# Designing a minibinder for a ribonuclease P protein

The target is the ribonuclease P protein component from Candidatus Nealsonbacteria.

Target sequence: MLPKINRLKKKKDFEHVLKQGRGLKDGFLSLKFAQNGRDSTRFGFVVGRKVSSKAVIRNKIKRRLRELARVRLGEIKKGFDVVVVAGKGAGVENKEATATIFNHLIIKLLN

Starting binder sequence: SDEEMEEVVRRFEEIAPDVVVQGKQAFSLLLNGPEEDSDKGMEEIGKLVTVVPKHVNDDEFNLLLDYFAN

Backbone model:
């Protein structure tokens, strides 16, 4: 489970990343990231309705993405806020593809 | 929940209907467009998020972002 200190929650923090952040895209995942001036990196996840019309499924995909971030947290540079956006293709049946794409996408955030 | 999302969207559409349309268009450029349109999509999202936070709390903001990403 991704620790609370590593979760982006406040709308102002999302706003900052989405306005000022640098963007990357790979397949059905996109992200924006910006320096946050803190000692920890934080993640927010947006999962669109084209992934699933059901909130239960979208929340399952958000949990999957949080776990991918958690597993690599020690390898990721500190001091960034990151918003990850998942589009069509990030469904529950594409677990391996989602992991592969997520890992490629965060390469610029690795130590 | 889907019910919470639809209620937040309905309320927000009464306040700022054009922002809902623009938000869905910006996220569509980001997610579904060619690479060159993804930069434009990210810029348009940046503009929209200055308006949205004034009308919703943190949880509602996240629901709207999920909605826009359709």
């Amino acid at each position: 489970m991704l620790p609370k200190i590593n979760r982006l929650k406040k709308k102002k923090d999302f706003e900052h990343v989405l306005k000022q952040g640098r963007g990357l895209k790979d397949g059905f995942l996109s992200l924006k990231f910006a320096q946050n001036g803190r000692d920890s990196t934080r993640f927010g996840f947006v999962v669109g309705r084209k992934v699933s019309s059901k909130a239960v499924i979208r929340n399952k995909i958000k949990r999957r993405l949080r776990e991918l971030a958690r597993v690599r947290l020690g390898e990721i540079k500190k001091g960034f806020d990151v918003v990850v956006v998942a589009g069509k293709g990030a469904g529950v049946e594409n677990k391996e593809a989602t992991a592969t794409i997520f890992n490629h996408l965060i390469i610029k955030l690795l130590n | 929940s889907d019910e919470e999302m639809e209620e937040v969207v309905r309320r927000f559409e009464e306040i700022a209907p054009d922002v809902v349309v623009q938000g869905k268009q910006a996220f569509s450029l980001l997610l579904n467009g060619p690479e060159e349109d993804s930069d434009k999509g990210m810029e348009e999202i940046g503009k929209l998020v200055t308006v949205v936070p004034k009308h919703v709390n943190d949880d509602e903001f996240n629901l709207l972002l999920d909605y826009f990403a359709n």

All structures and binding effects described here are predicted by computation, and none has been measured in a laboratory.

## Design 1: S38A

Binder residue S38, in helix 3, only grazes target K25. With alanine in its place, predicted binding is improved, and this design becomes the template, the sequence on which further changes are made. A38 touches K25 just as lightly, so the contacts do not explain the gain. Alanine favors helices more than serine does and may steady helix 3.

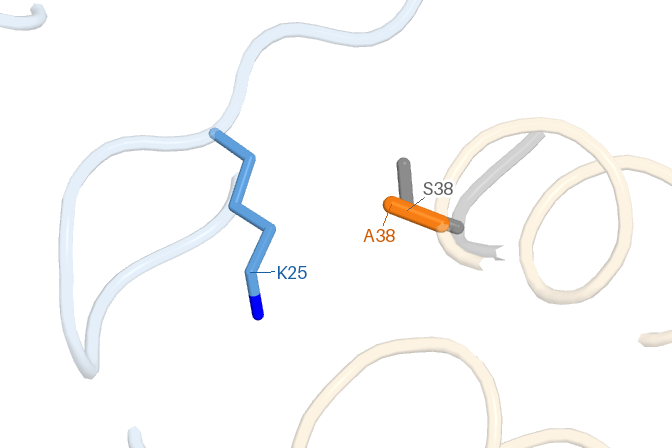
S38A is shown beside target K25, with the old side chain in gray, the new one in orange and the target in blue. The close-ups each come from a single predicted structure, whose polar contacts are dashed; the text counts only contacts that most of the models share.

## Design 2: E14A

E14, in the binder's helix 1, makes no lasting contact with the target. The change to alanine is predicted to be neutral and is not kept. A14 does not engage the target either, which probably explains why the charge is dispensable.

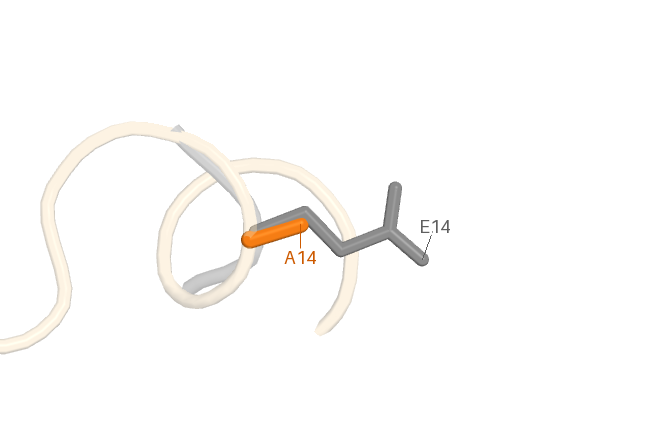
E14A is shown with no target residue near enough to draw.

## Design 3: V49F

Binder V49, in helix 3, rests against target E15 and L18. When it becomes phenylalanine, predicted affinity decreases sharply, and the template keeps valine. The binder can no longer be placed reliably on the target. A likely reason is that the aromatic ring needs more room than this site offers.

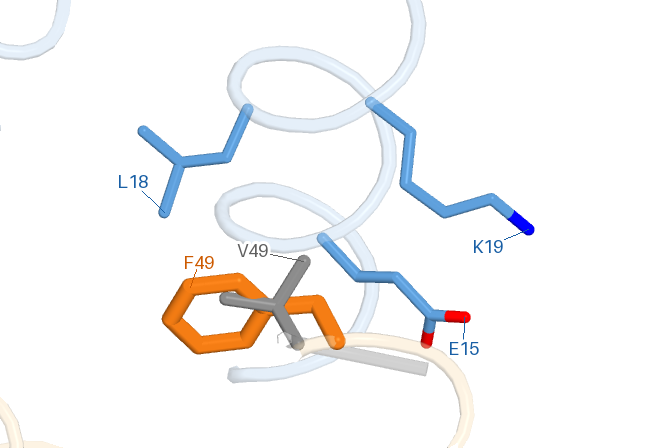
V49F is shown with target E15, L18 and K19.

## Design 4: M42W

M42, also in the binder's helix 3, lies against target G23 and K32 and has a backbone hydrogen bond with K32. With tryptophan here, the modelled interaction gets much stronger, and this design becomes the template.

W42 lacks that hydrogen bond, but it still touches G23 and K32 and adds target L18, S30, L31 and V85. The broad indole ring thus reaches from the target's strands to a neighboring helix. Burying this wider surface probably outweighs the lost bond, and a rigid ring has less freedom to give up on binding than a flexible methionine.

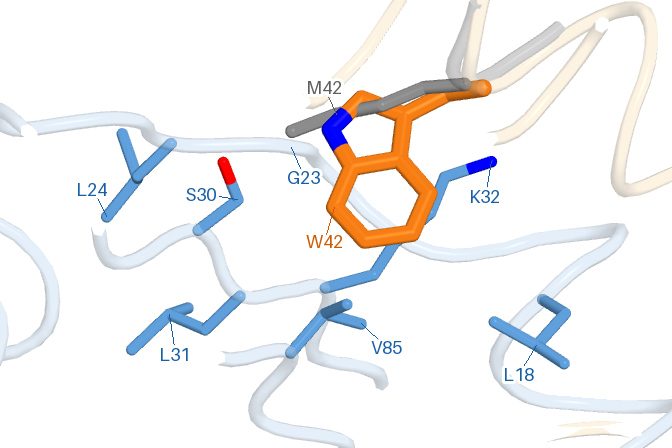
M42W is shown among target L18, G23, L24, S30, L31, K32 and V85.

## Design 5: P53V

Binder P53, late in helix 3, touches target K11 and forms a backbone hydrogen bond with it. The change to valine is predicted to be beneficial and is carried forward. V53 preserves both interactions and also reaches target E15. Its branched side chain may cover the nonpolar stems of these charged residues better, and removing proline may also relax the helix.

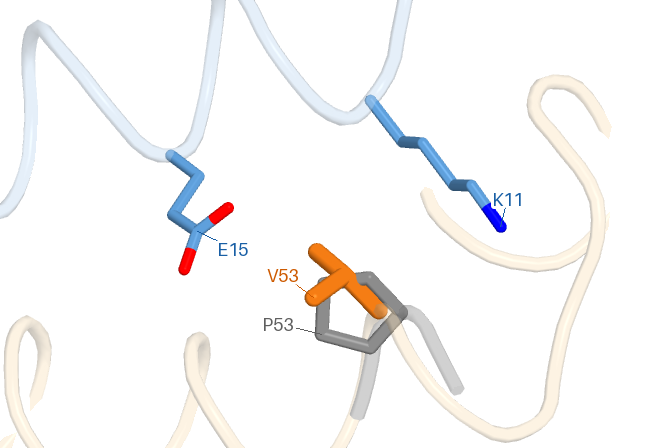
P53V is shown with target K11 and E15.

## Design 6: E13K

E13, in the binder's helix 1, has no regular partner on the target. Reversing its charge with lysine leaves predicted binding unchanged, so the template stays as it is. K13 finds no partner either, suggesting that charge matters little at this position.

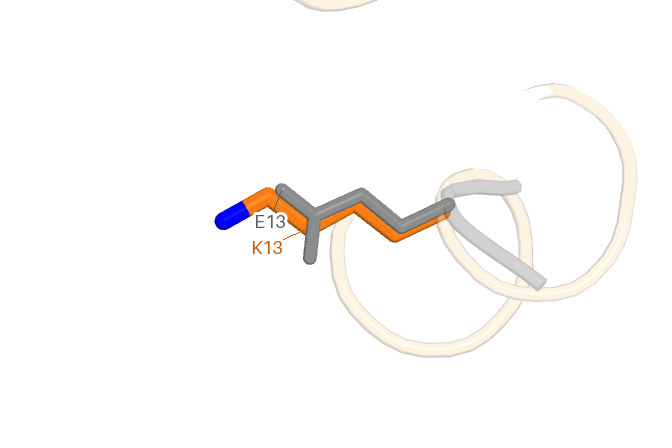
E13K is shown without target residues, as none lies close by.

## Design 7: F61W

Binder F61, in helix 4, sits against target K11 and F14. With tryptophan, the modelled interaction gets weaker, and the change is dropped. W61 touches the same residues, but the adjacent binder N62 loses contact with target F14. The larger ring appears to disturb the local fit without finding a new partner.

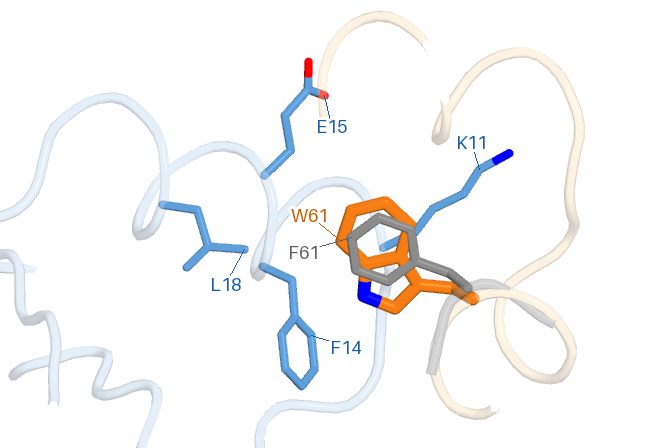
F61W is shown with target K11, F14, E15 and L18.

## Design 8: M5W

M5, in the binder's helix 1, leans on target R49. Tryptophan here reduces predicted binding, so methionine stays. W5 still meets R49, and binder L31 gains a backbone hydrogen bond to target K25. However, binder D2 loses its salt bridge to target R58, along with its hydrogen bond and packing with target A55. The bulky ring may shift the start of helix 1 away from these partners.

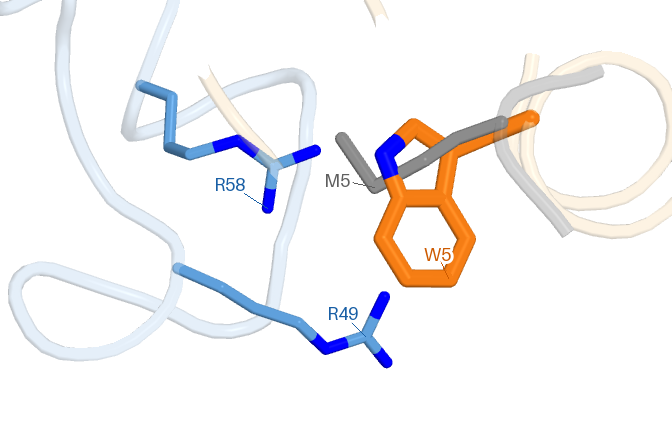
M5W is shown with target R49 and R58.

## Design 9: N62E

Binder N62, in helix 4, contacts target F14. Replacing it with glutamate leaves predicted affinity about the same, and the template retains asparagine. E62 keeps the F14 contact and adds a salt bridge to target K9. Such a pair may yield little because both charges must give up favorable interactions with water.

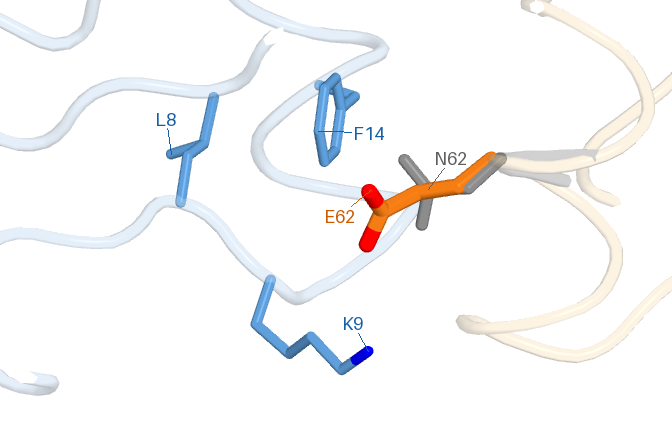
N62E is shown with target L8, K9 and F14.

## Design 10: I45E

I45, in the binder's helix 3, makes a hydrophobic contact with target L18. The change to glutamate is predicted to be strongly deleterious and is discarded. No dependable bound arrangement emerges, so the new contacts are unknown. Burying a charge against leucine is costly, which is a plausible cause.

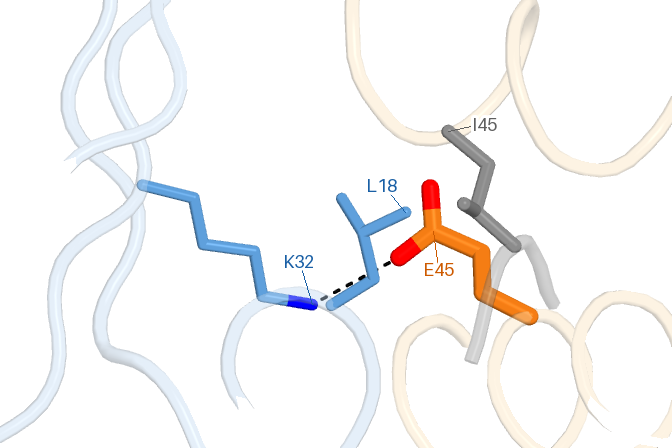
I45E is shown with target L18 and K32.

## Design 11: D2Q, F27V and L30Q

Binder D2, in helix 1, forms a salt bridge with target R58, touches target A55 and hydrogen-bonds to its backbone. In helix 2, binder F27 contacts target V85, while binder L30 touches target S30 and has a backbone hydrogen bond with target K25. With D2Q, F27V and L30Q together, predicted binding is greatly reduced, and none is kept.

Q2 and V27 hold no persistent contacts, whereas Q30 retains the K25 bond and hydrogen-bonds to S30. Elsewhere, binder V49, N62 and D66 lose interactions with target L18, F14 and V47, respectively, while binder L31 and N70 gain contacts with target A86 and R49. Losing both a salt bridge and an aromatic contact could unsettle the interface, but no single change can be blamed.

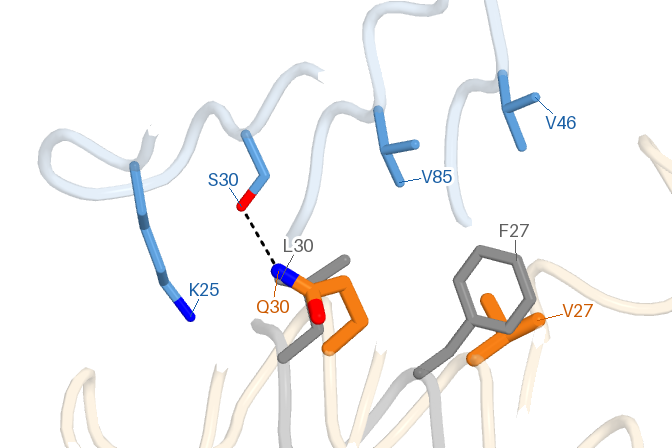
L30Q and F27V are shown with target K25, S30, V46 and V85.

## Design 12: D66R

Binder D66, in helix 4, hydrogen-bonds to the backbone of target V47 and forms a salt bridge with target K62. Arginine here is predicted to be neutral and is not adopted. R66 loses both interactions and merely brushes target V46, V47 and G48.

Binder D2 also trades its contacts with target A55 for a salt bridge to target R49. Binder A38 and L65 settle against target K25 and L18, and binder T50 loses a hydrogen bond to target K19. These gains and losses may roughly cancel.

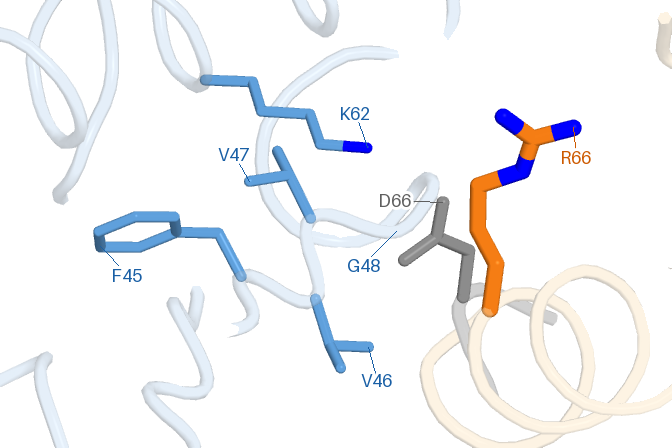
D66R is shown with target F45, V46, V47, G48 and K62.

## Design 13: I45Y

Binder I45, the helix 3 residue that meets target L18, now becomes tyrosine. The modelled interaction gets much weaker, and isoleucine remains. Y45 still touches L18 and binder N70 reaches target R49, but binder W42 loses target G23 and binder D2 loses target A55. Taken with I45E, this suggests that the site needs a compact, nonpolar side chain and tolerates added bulk or polarity poorly.

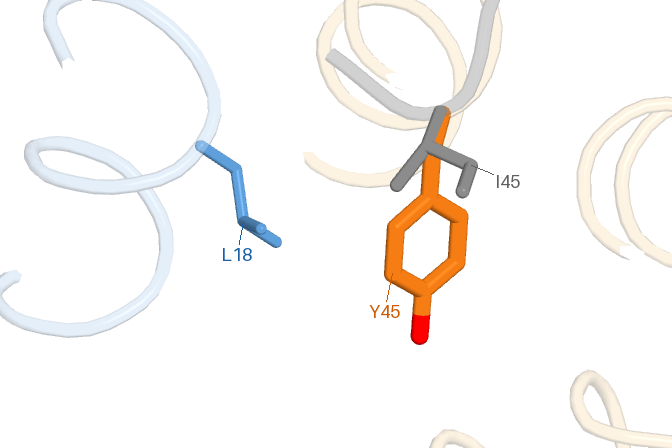
I45Y is shown beside target L18.

## Design 14: A69V

A69, in a loop at the binder's C terminus, shares a backbone-to-backbone hydrogen bond with target R49. Predicted binding is unchanged with valine, so the template keeps alanine. V69 exchanges that bond for contacts with target G48 and V85. Binder L31 meanwhile leaves target G87 and gains a backbone hydrogen bond to target K25. The trade appears about even.

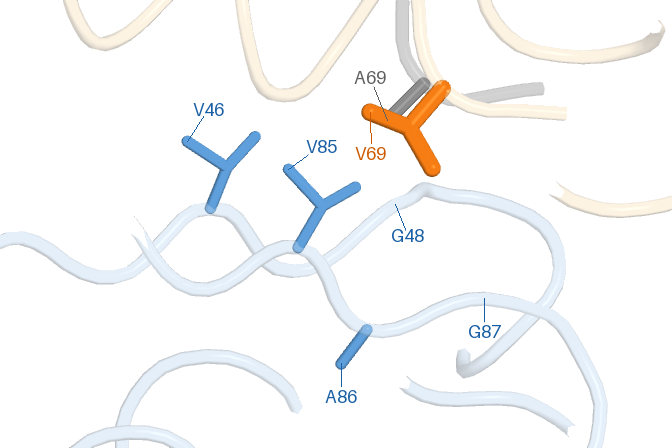
A69V is shown with target V46, G48, V85, A86 and G87.

## Design 15: E35P

Binder E35, early in helix 3, makes only glancing contact with target K25. With proline, predicted affinity holds steady, and the change is not kept. P35 has no lasting contact with the target, although binder L31 gains a backbone hydrogen bond to K25. Proline is probably tolerated because the first turn of a helix does not need its amide hydrogens for helical bonding.

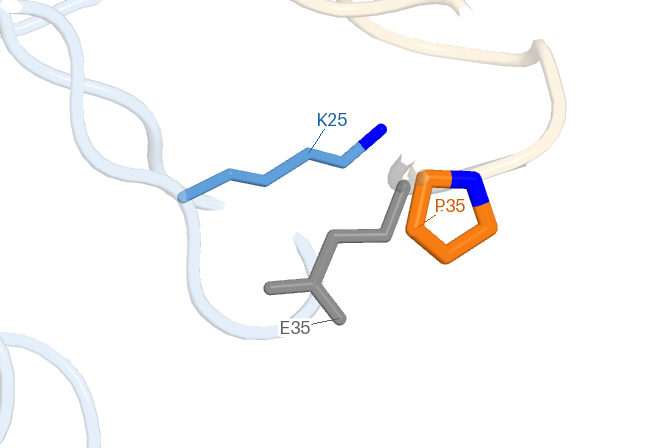
E35P is shown beside target K25.

## Design 16: S1G, G23L and E43Q

Binder S1, at the N terminus, lightly touches target A55, while binder G23 in helix 2 and E43 in helix 3 have no consistent target partners. With S1G, G23L and E43Q together, predicted affinity increases, and all three enter the template.

G1 still only grazes A55, and L23 and Q43 remain out of contact. Binder D2 gains a salt bridge to target R49 but loses A55, and binder W42 loses target G23. These shifts do not clearly explain the gain. Replacing a helical glycine with leucine may stabilize helix 2, but the individual effects cannot be separated.

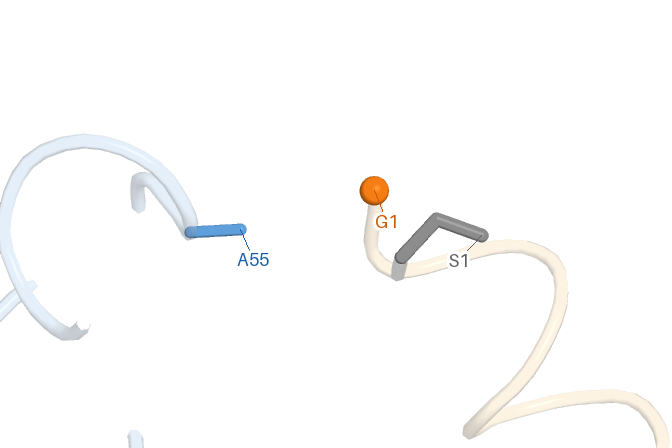
S1G is shown beside target A55.

## Design 17: F27L

Binder F27, in helix 2, lies against target V85. The change to leucine is predicted to be highly deleterious, so phenylalanine stays. L27 scarcely reaches V85, and the salt bridges from binder D2 to target R49 and R58, and from binder E6 to R49, disappear. Binder L30 gains contact with V85 and binder A69 a backbone hydrogen bond with R49, evidently without compensating. As valine also loses V85 in design 11, the ring's reach probably matters, and it may help position helix 1.

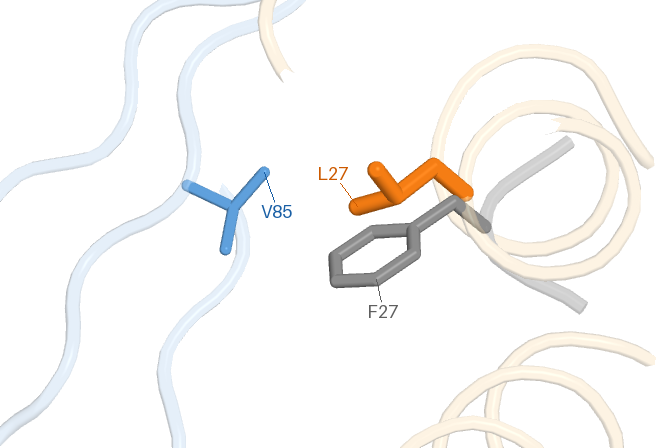
F27L is shown beside target V85.

## The final design

The best design overall is design 16, which carries S1G, G23L, S38A, M42W, E43Q and P53V. Its predicted binding is greatly improved over the starting binder, and its interface is modelled with confidence.

Final binder sequence: GDEEMEEVVRRFEEIAPDVVVQLKQAFSLLLNGPEEDADKGWQEIGKLVTVVVKHVNDDEFNLLLDYFAN

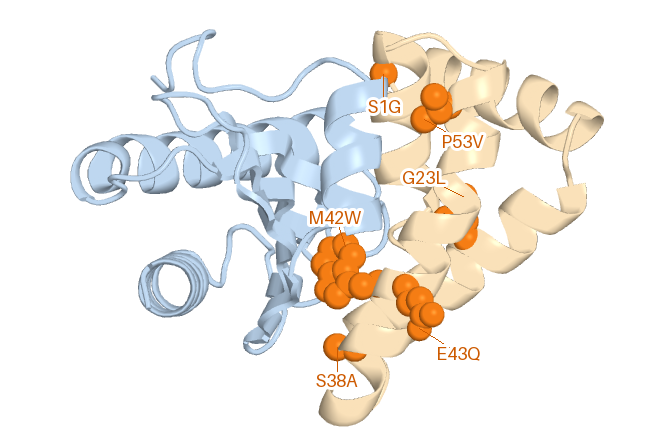
The final complex is shown with the target in pale blue, the binder in pale orange and the side chains that differ from the start as orange spheres.

## What this target wants from a binder

The predictions favor a closely fitted hydrophobic surface over target F14, L18 and V85. On the binder, this means a broad tryptophan at position 42, phenylalanines at 27 and 61, and compact aliphatic side chains at 45, 49 and 53. Helix-friendly alanine is preferred to serine at 38.

Around this core, binder D2 and E6 pair with target arginines. Designs that lose the bridge from D2 to target R58 have weaker predicted binding, although none tests it alone. Other charges seem less important, since adding a salt bridge at binder position 62 or removing one at 66 is predicted to be neutral.

The predictions disfavor glutamate or tyrosine at binder position 45, phenylalanine at 49, tryptophan at 5 or 61, and a smaller side chain at 27. They favor extra bulk where it covers substantially more of the target, as at position 42.